Side-chain chemistry of a minibinder against a YdhG-like protein

The site considered here, on a YdhG-like domain-containing protein from an unclassified Microcella, mixes charged and nonpolar chemistry. Its strands and loops present several arginines alongside a tryptophan and smaller hydrophobic residues, so a binder must cover nonpolar surface while replacing the water it strips from charged groups. All structures and binding effects below are a model's predictions, not measurements.

The target sequence is: MPPAIEQFLGSVPQPEAARALRTLCALILAAEPRLGAAIKWNAPSFTLDGRDVVTTGVNRDGSIRLVLHRGAARAAPGTQRPTMDDPDALLEWRGVDRAIATFADDGAVRGNADAVRALVRQWVSTAEPTTA

The starting design, a helical minibinder of 88 residues, is: SSAFEEIVREILRELSEDNLSETEIRMLVDEVIEAVREAIRRNPENARLARRYLRRFRALKRRIKRGFTVALAREFVRVVRELIRRLQ

The predicted pose of the binder on its target:
């Protein structure tokens, strides 16, 4: 676990949320070990070669969010949503370049570990440059 | 409508979703700032409105960085709505 994320987790006042967020961050890094990690937007956030692709969040009720995104520069008009295999319907889409999964607690994160890794891996692959 | 106007409308749509987190609001502030910066870059000679709103959103960002509140989130939404009205 990257030191900046460890320090942030120690600052989360709700121990249950901190545990769930730790589990989520570990799954994100396991899905794609190339991801860089930092605290952005007051949350653990992840980059692929400096490009923002994943962030997390703690809600007021203590639930945890996985946020798939493309950073601050939004997609050009007419961009199509990437195709994602989401058989458990974990994602709620916000336009074409942001999707959110919400987990009530650590048990929900652990119970969806395979799905979380698969969603992160798929999303990261959509952010990689294509080779022609 | 322009690419800039379309992006700002999408951001407002997302701000209207229930159960937005503080993190997502912080992200949307950065997205509005980037959209405004891009609008200025693409048409700098006709960017007086965009430059005014860039200053307002940057000031809001600084206030949010000092301490996030529901009132600041509501002010952000109001400023986004105002910008959309000015673009019409």
């Amino acid at each position: 676990m990257p030191p900046a994320i460890e320090q942030f987790l120690g600052s989360v006042p709700q121990p249950e949320a901190a545990r769930a967020l730790r589990t989520l961050c570990a799954l994100i890094l396991a899905a794609e070990p190339r991801l860089g990690a930092a605290i952005k937007w007051n949350a653990p956030s992840f980059t692929l070669d400096g490009r923002d692709v994943v962030t997390t969040g703690v809600n007021r009720d203590g639930s945890i969010r996985l946020v798939l995104h493309r950073g601050a520069a939004r997609a050009a008009p007419g961009t199509q949503r990437p195709t994602m295999d989401d058989p458990d319907a974990l994602l709620e889409w916000r336009g074409v370049d942001r999707a959110i999964a919400t987990f009530a607690d650590d048990g929900a994160v652990r119970g969806n570990a395979d799905a979380v890794r698969a969603l992160v891996r798929q999303w990261v692959s959509t952010a990689e440059p294509t080779t022609a | 409508s322009s690419a800039f106007e379309e992006i700002v409308r999408e951001i407002l749509r997302e701000l209207s979703e229930d159960n937005l987190s503080e993190t997502e609001i912080r992200m949307l502030v950065d997205e509005v700032i980037e959209a405004v910066r891009e609008a200025i870059r693409r048409n700098p000679e006709n960017a007086r409105l965009a430059r005014r709103y860039l200053r307002r959103f940057r000031a809001l960002k600084r206030r949010i960085k000092r301490g996030f509140t529901v009132a600041l989130a509501r002010e952000f939404v109001r400023v986004v709505r105002e910008l959309i009205r000015r673009l019409q």

The binder meets the target through helix 1, helix 2 and the loop joining them. Each mutant is built from and compared with the reference, the best design so far, which is initially the starting design. Changes always refer to binder residues.

The first mutant is A3N+E14S+E22G+E34D. In helix 1, A3 rests on target P77 and E14 forms salt bridges with target R74 and R98; in helix 2, E22 hydrogen-bonds to target N42 and E34 lies against target A72 and A73. The predicted binding outcome, with the reference as the point of comparison, is a large loss. The model cannot place this mutant reliably. Serine cannot supply the charge that paired with two arginines, a plausible cause, although any of the changes may contribute.

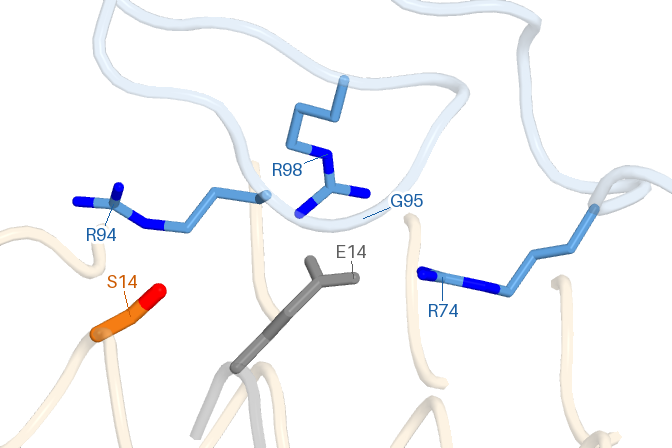
E14S, laid onto the reference pose near target R74, R94 and R98, with the old side chain gray, the new one orange and target residues blue. Only one of the repeated predictions is pictured each time, with dashes for its possible hydrogen bonds; only those that persist from model to model count as bonds in the text.

In I11V+E17T+E22N+D30E, the original I11 packs against target R74 and loop residue E17 against target R94, while E22 and D30 hydrogen-bond to target N42 and W41, respectively. These changes make predicted binding much weaker. No dependable pose emerges. The substitutions are chemically mild, which suggests that side-chain length and shape matter somewhere among these positions.

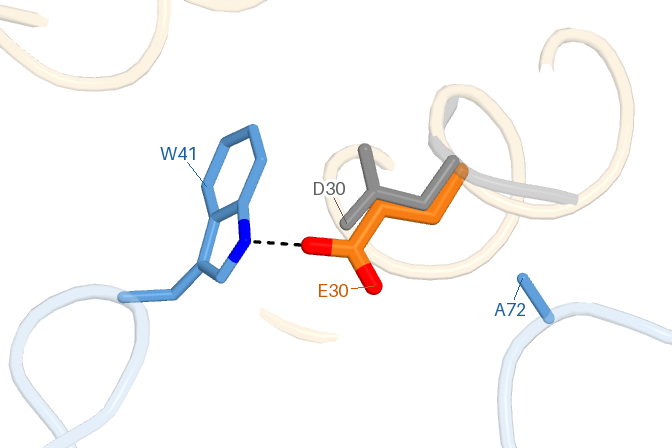
D30E, with target W41 and A72.

F4L+I7V+N19S+R26Y alters F4, which has no persistent target contact; I7, which lies on target R74; N19, which makes a backbone hydrogen bond to target R65; and R26, which covers target W41 and N42. The modelled effect on binding, judged against the reference, is a reduction. S19 and Y26 preserve the old contacts, and binder I64 gains a backbone hydrogen bond to target N42. However, V7 only grazes target R74, binder A3 and E6 leave target P77, and binder E17 leaves target R94. Helix 1 appears less well seated, perhaps because of its smaller side chains.

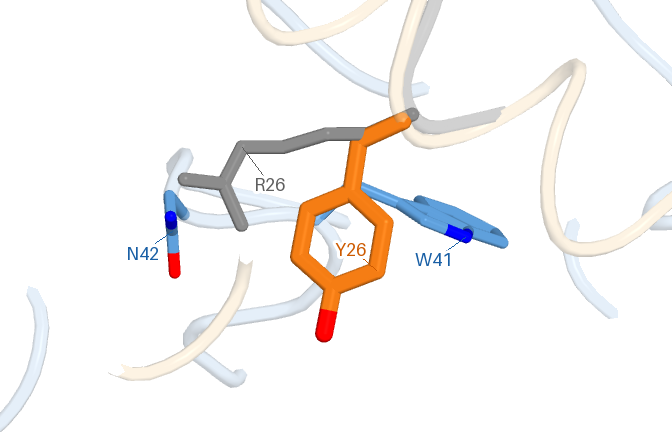
R26Y, with target W41 and N42.

E10D+I11V shortens two neighbours in helix 1 that both engage target R74, E10 by a salt bridge and I11 by packing. Given this pair, the model would expect greatly diminished binding. It finds no convincing arrangement of the complex. Charge and hydrophobic character are both conserved, so lost reach toward the arginine is a likely explanation, as is the poorer helix-forming tendency of aspartate and valine.

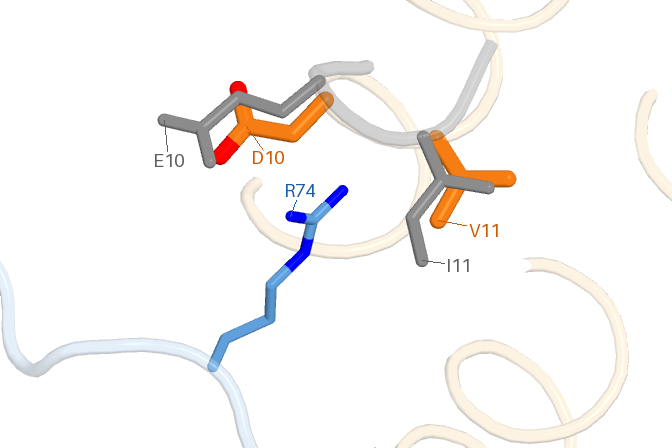
E10D+I11V, with target R74.

The mutant E6K+E14M+E17H+T23S replaces E6, which touches target P77, along with E14 and E17, which face the target's arginines. It also replaces T23 in helix 2, which hydrogen-bonds to the backbone of target W41 and packs against target A43. The prediction is a far looser binder than the reference. Its position on the target is unresolved. Removing three acids and adding a lysine probably suits this basic surface poorly, and serine lacks threonine's methyl group for packing.

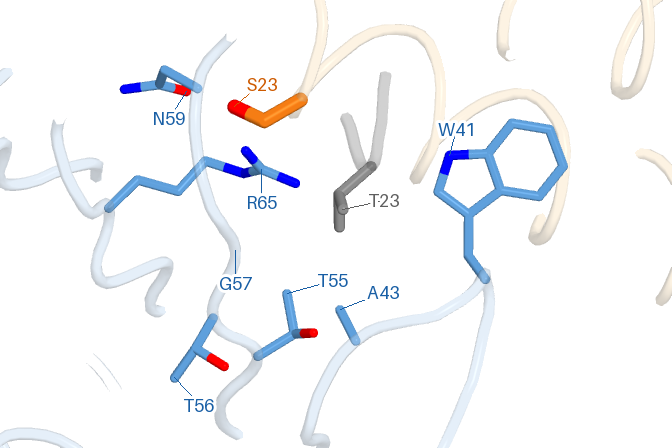
T23S, with target residues including W41, A43 and T55.

E17Q+N19D+S21T+G67R falls mainly in the connecting loop. There E17 lies on target R94, N19 makes its backbone hydrogen bond to target R65, and S21 just brushes target N59 and R65; G67, in a later loop, has no lasting contact. Against the reference, the computed binding outcome is a gain, and this mutant becomes the reference. D19 keeps the hydrogen bond and adds salt bridges to target R65 and R94, despite the like charge of target E92 nearby. T21 now packs against target N59 and R65, Q17 stays on target R94, and R67 makes no steady contact. A carboxylate between two arginines and an extra methyl group are the likely benefits, but neither is tested alone.

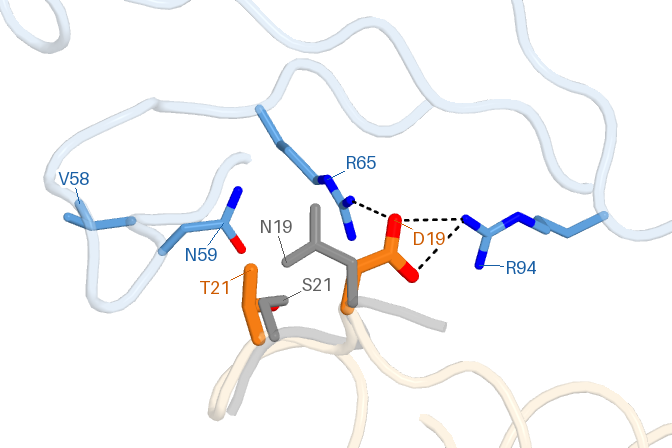
N19D+S21T, with target V58, N59, R65 and R94.

E31S+L60I changes E31 in helix 2, which forms salt bridges with target R74 and R98 and packs against target A72 and R74, and L60 in helix 3, which has no regular target contact. The pair makes predicted binding stronger and is carried forward in the new reference. S31 gives up the salt bridges but hydrogen-bonds to the backbone of target A72 and still touches target R74. Binder I7 also gains contact with target P77, while I60 remains outside the interface. A small hydroxyl side chain may fit this loop better, with binder E10 and E14 still compensating the arginines, though I60 could contribute through the fold.

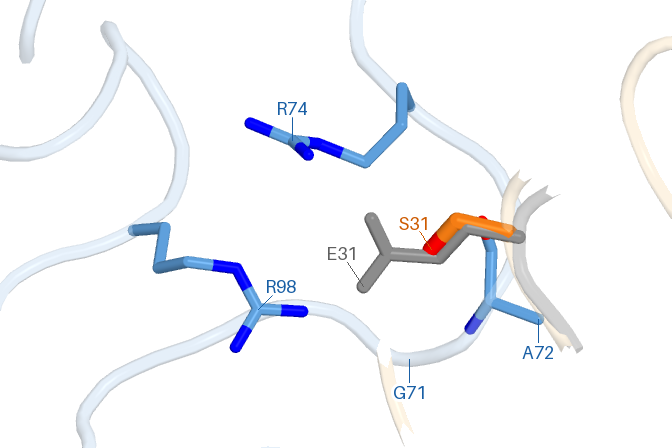
E31S, with target G71, A72, R74 and R98.

In I7P+R13S+Q17L+R26K, the outgoing I7 touches target R74 and P77, Q17 touches target R94, and R26 touches target W41 and N42; R13 has no stable contact. The expected effect on binding, relative to the reference, is a large reduction. The mutant has no trustworthy pose. Proline is the leading suspect, since it cannot donate the backbone hydrogen bond that helix 1 needs.

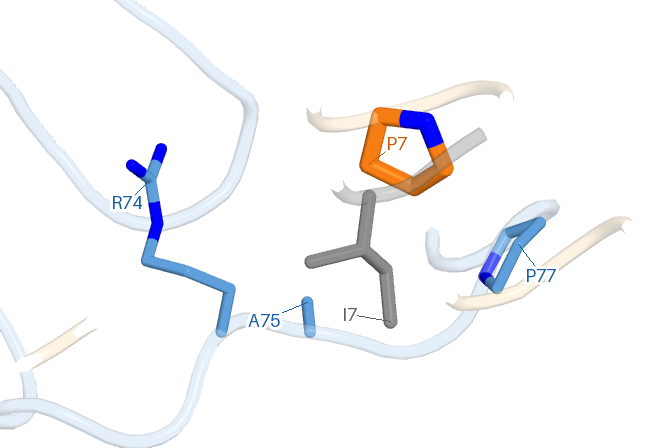
I7P, laid onto the reference pose near target R74, A75 and P77.

E22K+T23S+E24A+E34V lies wholly in helix 2. E22 hydrogen-bonds to target N42, T23 engages target W41 and A43, E24 forms a salt bridge with target R65, and E34 lies on target A72 and A73. Given these changes, the model would expect sharply diminished binding. It does not settle on a complex. The mutant removes the E24 carboxylate and shifts the helix toward positive charge, both presumably unfavorable opposite arginines.

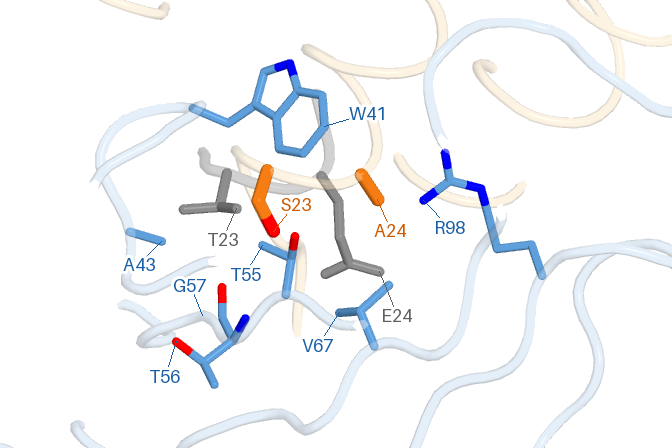
T23S+E24A, laid onto the reference pose near target W41, A43, T55 and V67.

E14P+D19Y+L20V+M27L replaces E14 and D19, which between them pair with target R65, R74, R94 and R98, and L20, which skims target R65 and R94. It also replaces M27, nestled among target W41, T55, V67 and H69. The result is likely a much looser binder than the reference, by prediction. No reliable pose is available. Lost salt bridges and a helical proline could account for this, so the fit of a branched leucine in the methionine's place remains unknown.

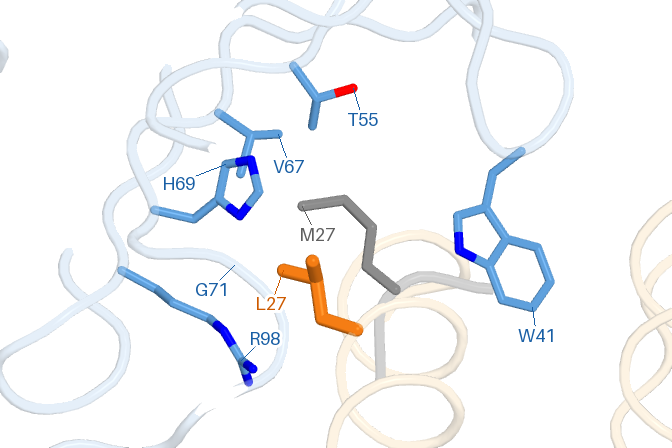
M27L, with target residues including W41, T55, V67 and H69.

E38Q+A59R changes residues in helices 2 and 3, neither in steady contact with the target. The predicted binding outcome is a wash, and the reference is retained. Q38 grazes target A73, R59 finds no partner, and binder I11 loses contact with target R74. That packing contact therefore seems dispensable in this setting.

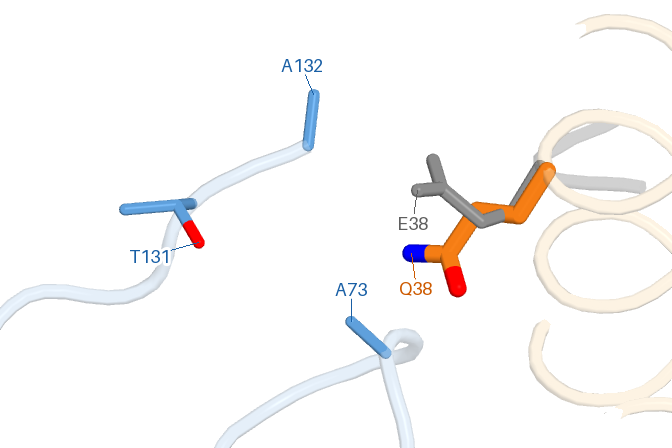
E38Q, with target A73, T131 and A132.

N43D+E45R alters two loop residues beyond helix 2, both away from the target. It makes modelled binding about the same, so the reference stands. Neither new side chain engages the target, and binder I11 again slips off target R74. Charge probably matters little this far from the site.

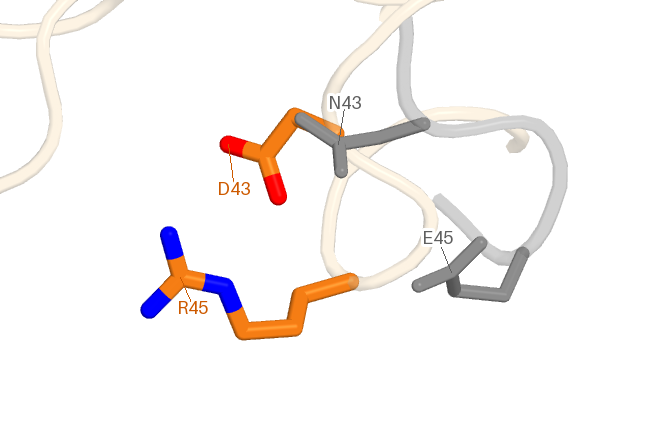
N43D+E45R, with no target residue close enough to be drawn.

In A3R+E10D+E24A+S31K, the original A3 rests on target P77, E10 pairs with target R74 while lying near the like-charged target D97, E24 pairs with target R65, and S31 contacts target A72 and R74. The computed effect on binding, judged against the reference, is a steep reduction. The model cannot locate the binder with confidence. Lysine would bring bulk and positive charge beside target R74, while the other changes shorten or remove acidic partners; these effects cannot be separated.

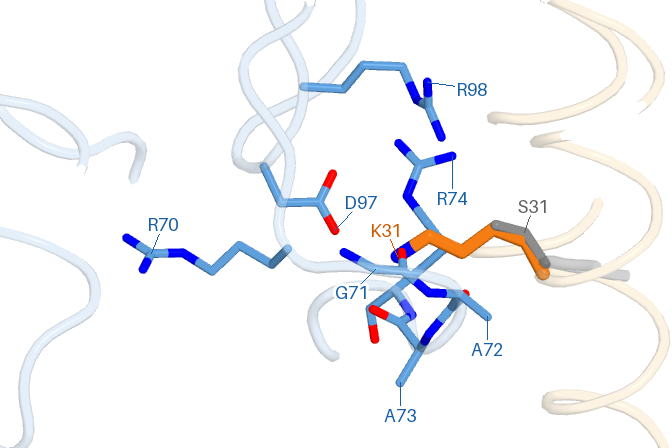
S31K, laid onto the reference pose near target A72, R74, D97 and R98.

E6N+L28Y replaces E6, which lies against target P77, and L28 in helix 2, which only fringes target R74 and R98. Given this pair, the model would expect severely diminished binding. No credible pose results. The modest original contacts do not readily explain this, although tyrosine might crowd the arginines or disturb the packing of the binder's helices.

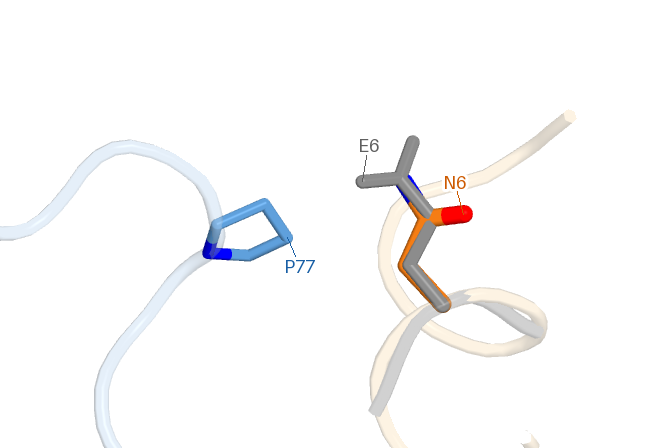
E6N, laid onto the reference pose near target P77.

D18P+V77I changes D18 in the connecting loop and V77 in helix 4, neither of which holds a target contact. The mutant is predicted to be a looser binder than the reference. The new residues also stay clear of the target, yet binder I7 loses target P77 and binder I11 loses target R74. The effect is presumably indirect, perhaps a stiffened loop or altered core shifting helix 1.

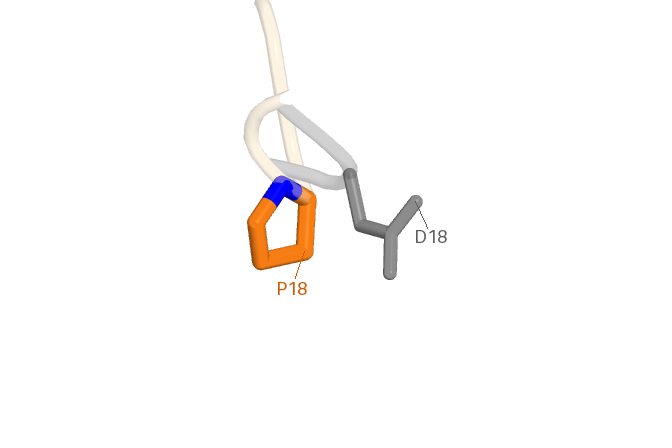
D18P, with no target residue close enough to be drawn.

A3V+L20V places valine at A3, which packs against target P77, and at L20, which lightly touches target R65 and R94. With the reference as the comparison, the modelled binding outcome is a large loss. V3 scarcely reaches target P77 despite its greater size, and V20 has no sustained contact. Binder I7 again loses target P77, and binder I11 loses target R74. Branching near the backbone may displace helix 1 or reshape the loop, but these small contact changes do not fully explain the size of the loss.

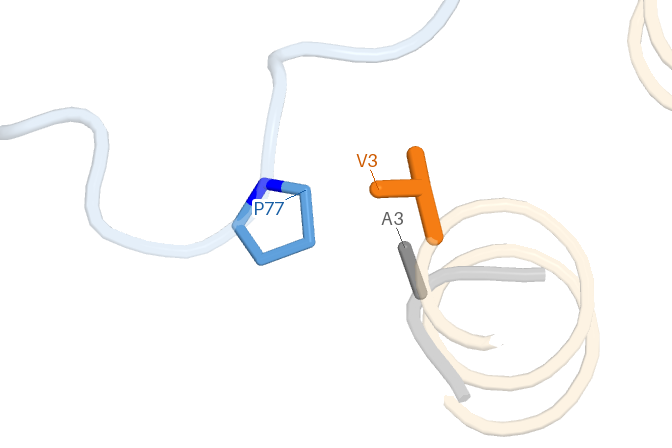
A3V, with target P77.

I11L+D19S+T23I+E34R replaces I11 on target R74, D19 between target R65 and R94, T23 on target W41 and A43, and E34 on target A72 and A73. These changes make predicted binding far weaker. The pose is again indeterminate. Serine lacks the charge for the loop's salt bridges, isoleucine lacks the hydroxyl that bonds to the target backbone, and arginine adds positive charge, so several causes are plausible.

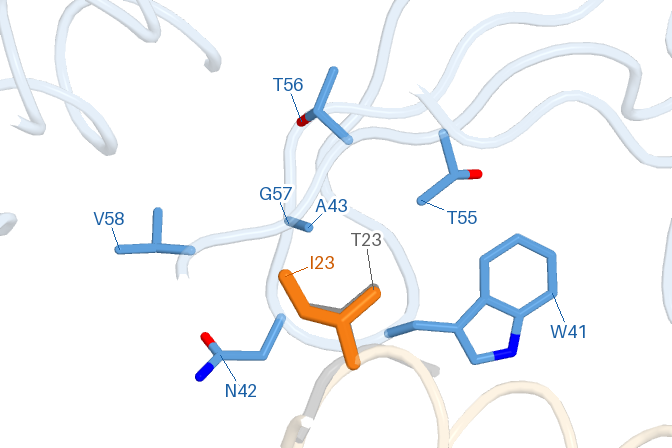
T23I, laid onto the reference pose near target W41, N42 and A43.

The best design overall carries E17Q+N19D+S21T+G67R and E31S+L60I. It is predicted to bind better than the starting design, with a confidently modelled interface.

Its sequence is: SSAFEEIVREILRELSQDDLTETEIRMLVDSVIEAVREAIRRNPENARLARRYLRRFRAIKRRIKRRFTVALAREFVRVVRELIRRLQ

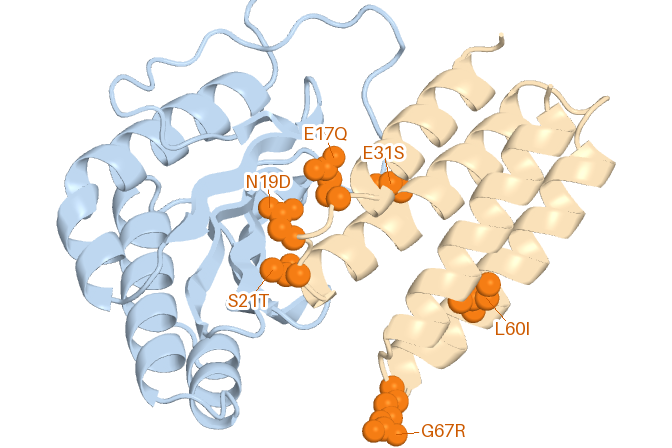
The final complex, with the target pale blue, the binder pale orange and side chains that differ from the start as orange spheres.

The predictions favor a binder that meets this target's arginines with well-placed acids: E10 and E14 toward target R74 and R98, D19 between target R65 and R94, and E24 toward target R65. Position 31 appears to be an exception, where a small serine can bond to the backbone of target A72. Around target W41 and N42, the preferred design keeps hydrogen bonds from E22, T23 and D30, and packing from R26 and the flexible, nonpolar M27. T21 adds packing on target V58, N59 and R65, while A3, E6 and I7 seat helix 1 on target P77.

The predictions disfavor shortening the side chains that face target R74 from helix 1, exchanging interface acids for basic residues, and placing proline in helix 1 or the connecting loop. Valine at positions 3 and 20 together also fares poorly, whereas the charge changes tried at positions 38, 43, 45 and 59 are tolerated. Because every mutant combines changes, these preferences are firmer for groups of residues than for any single position.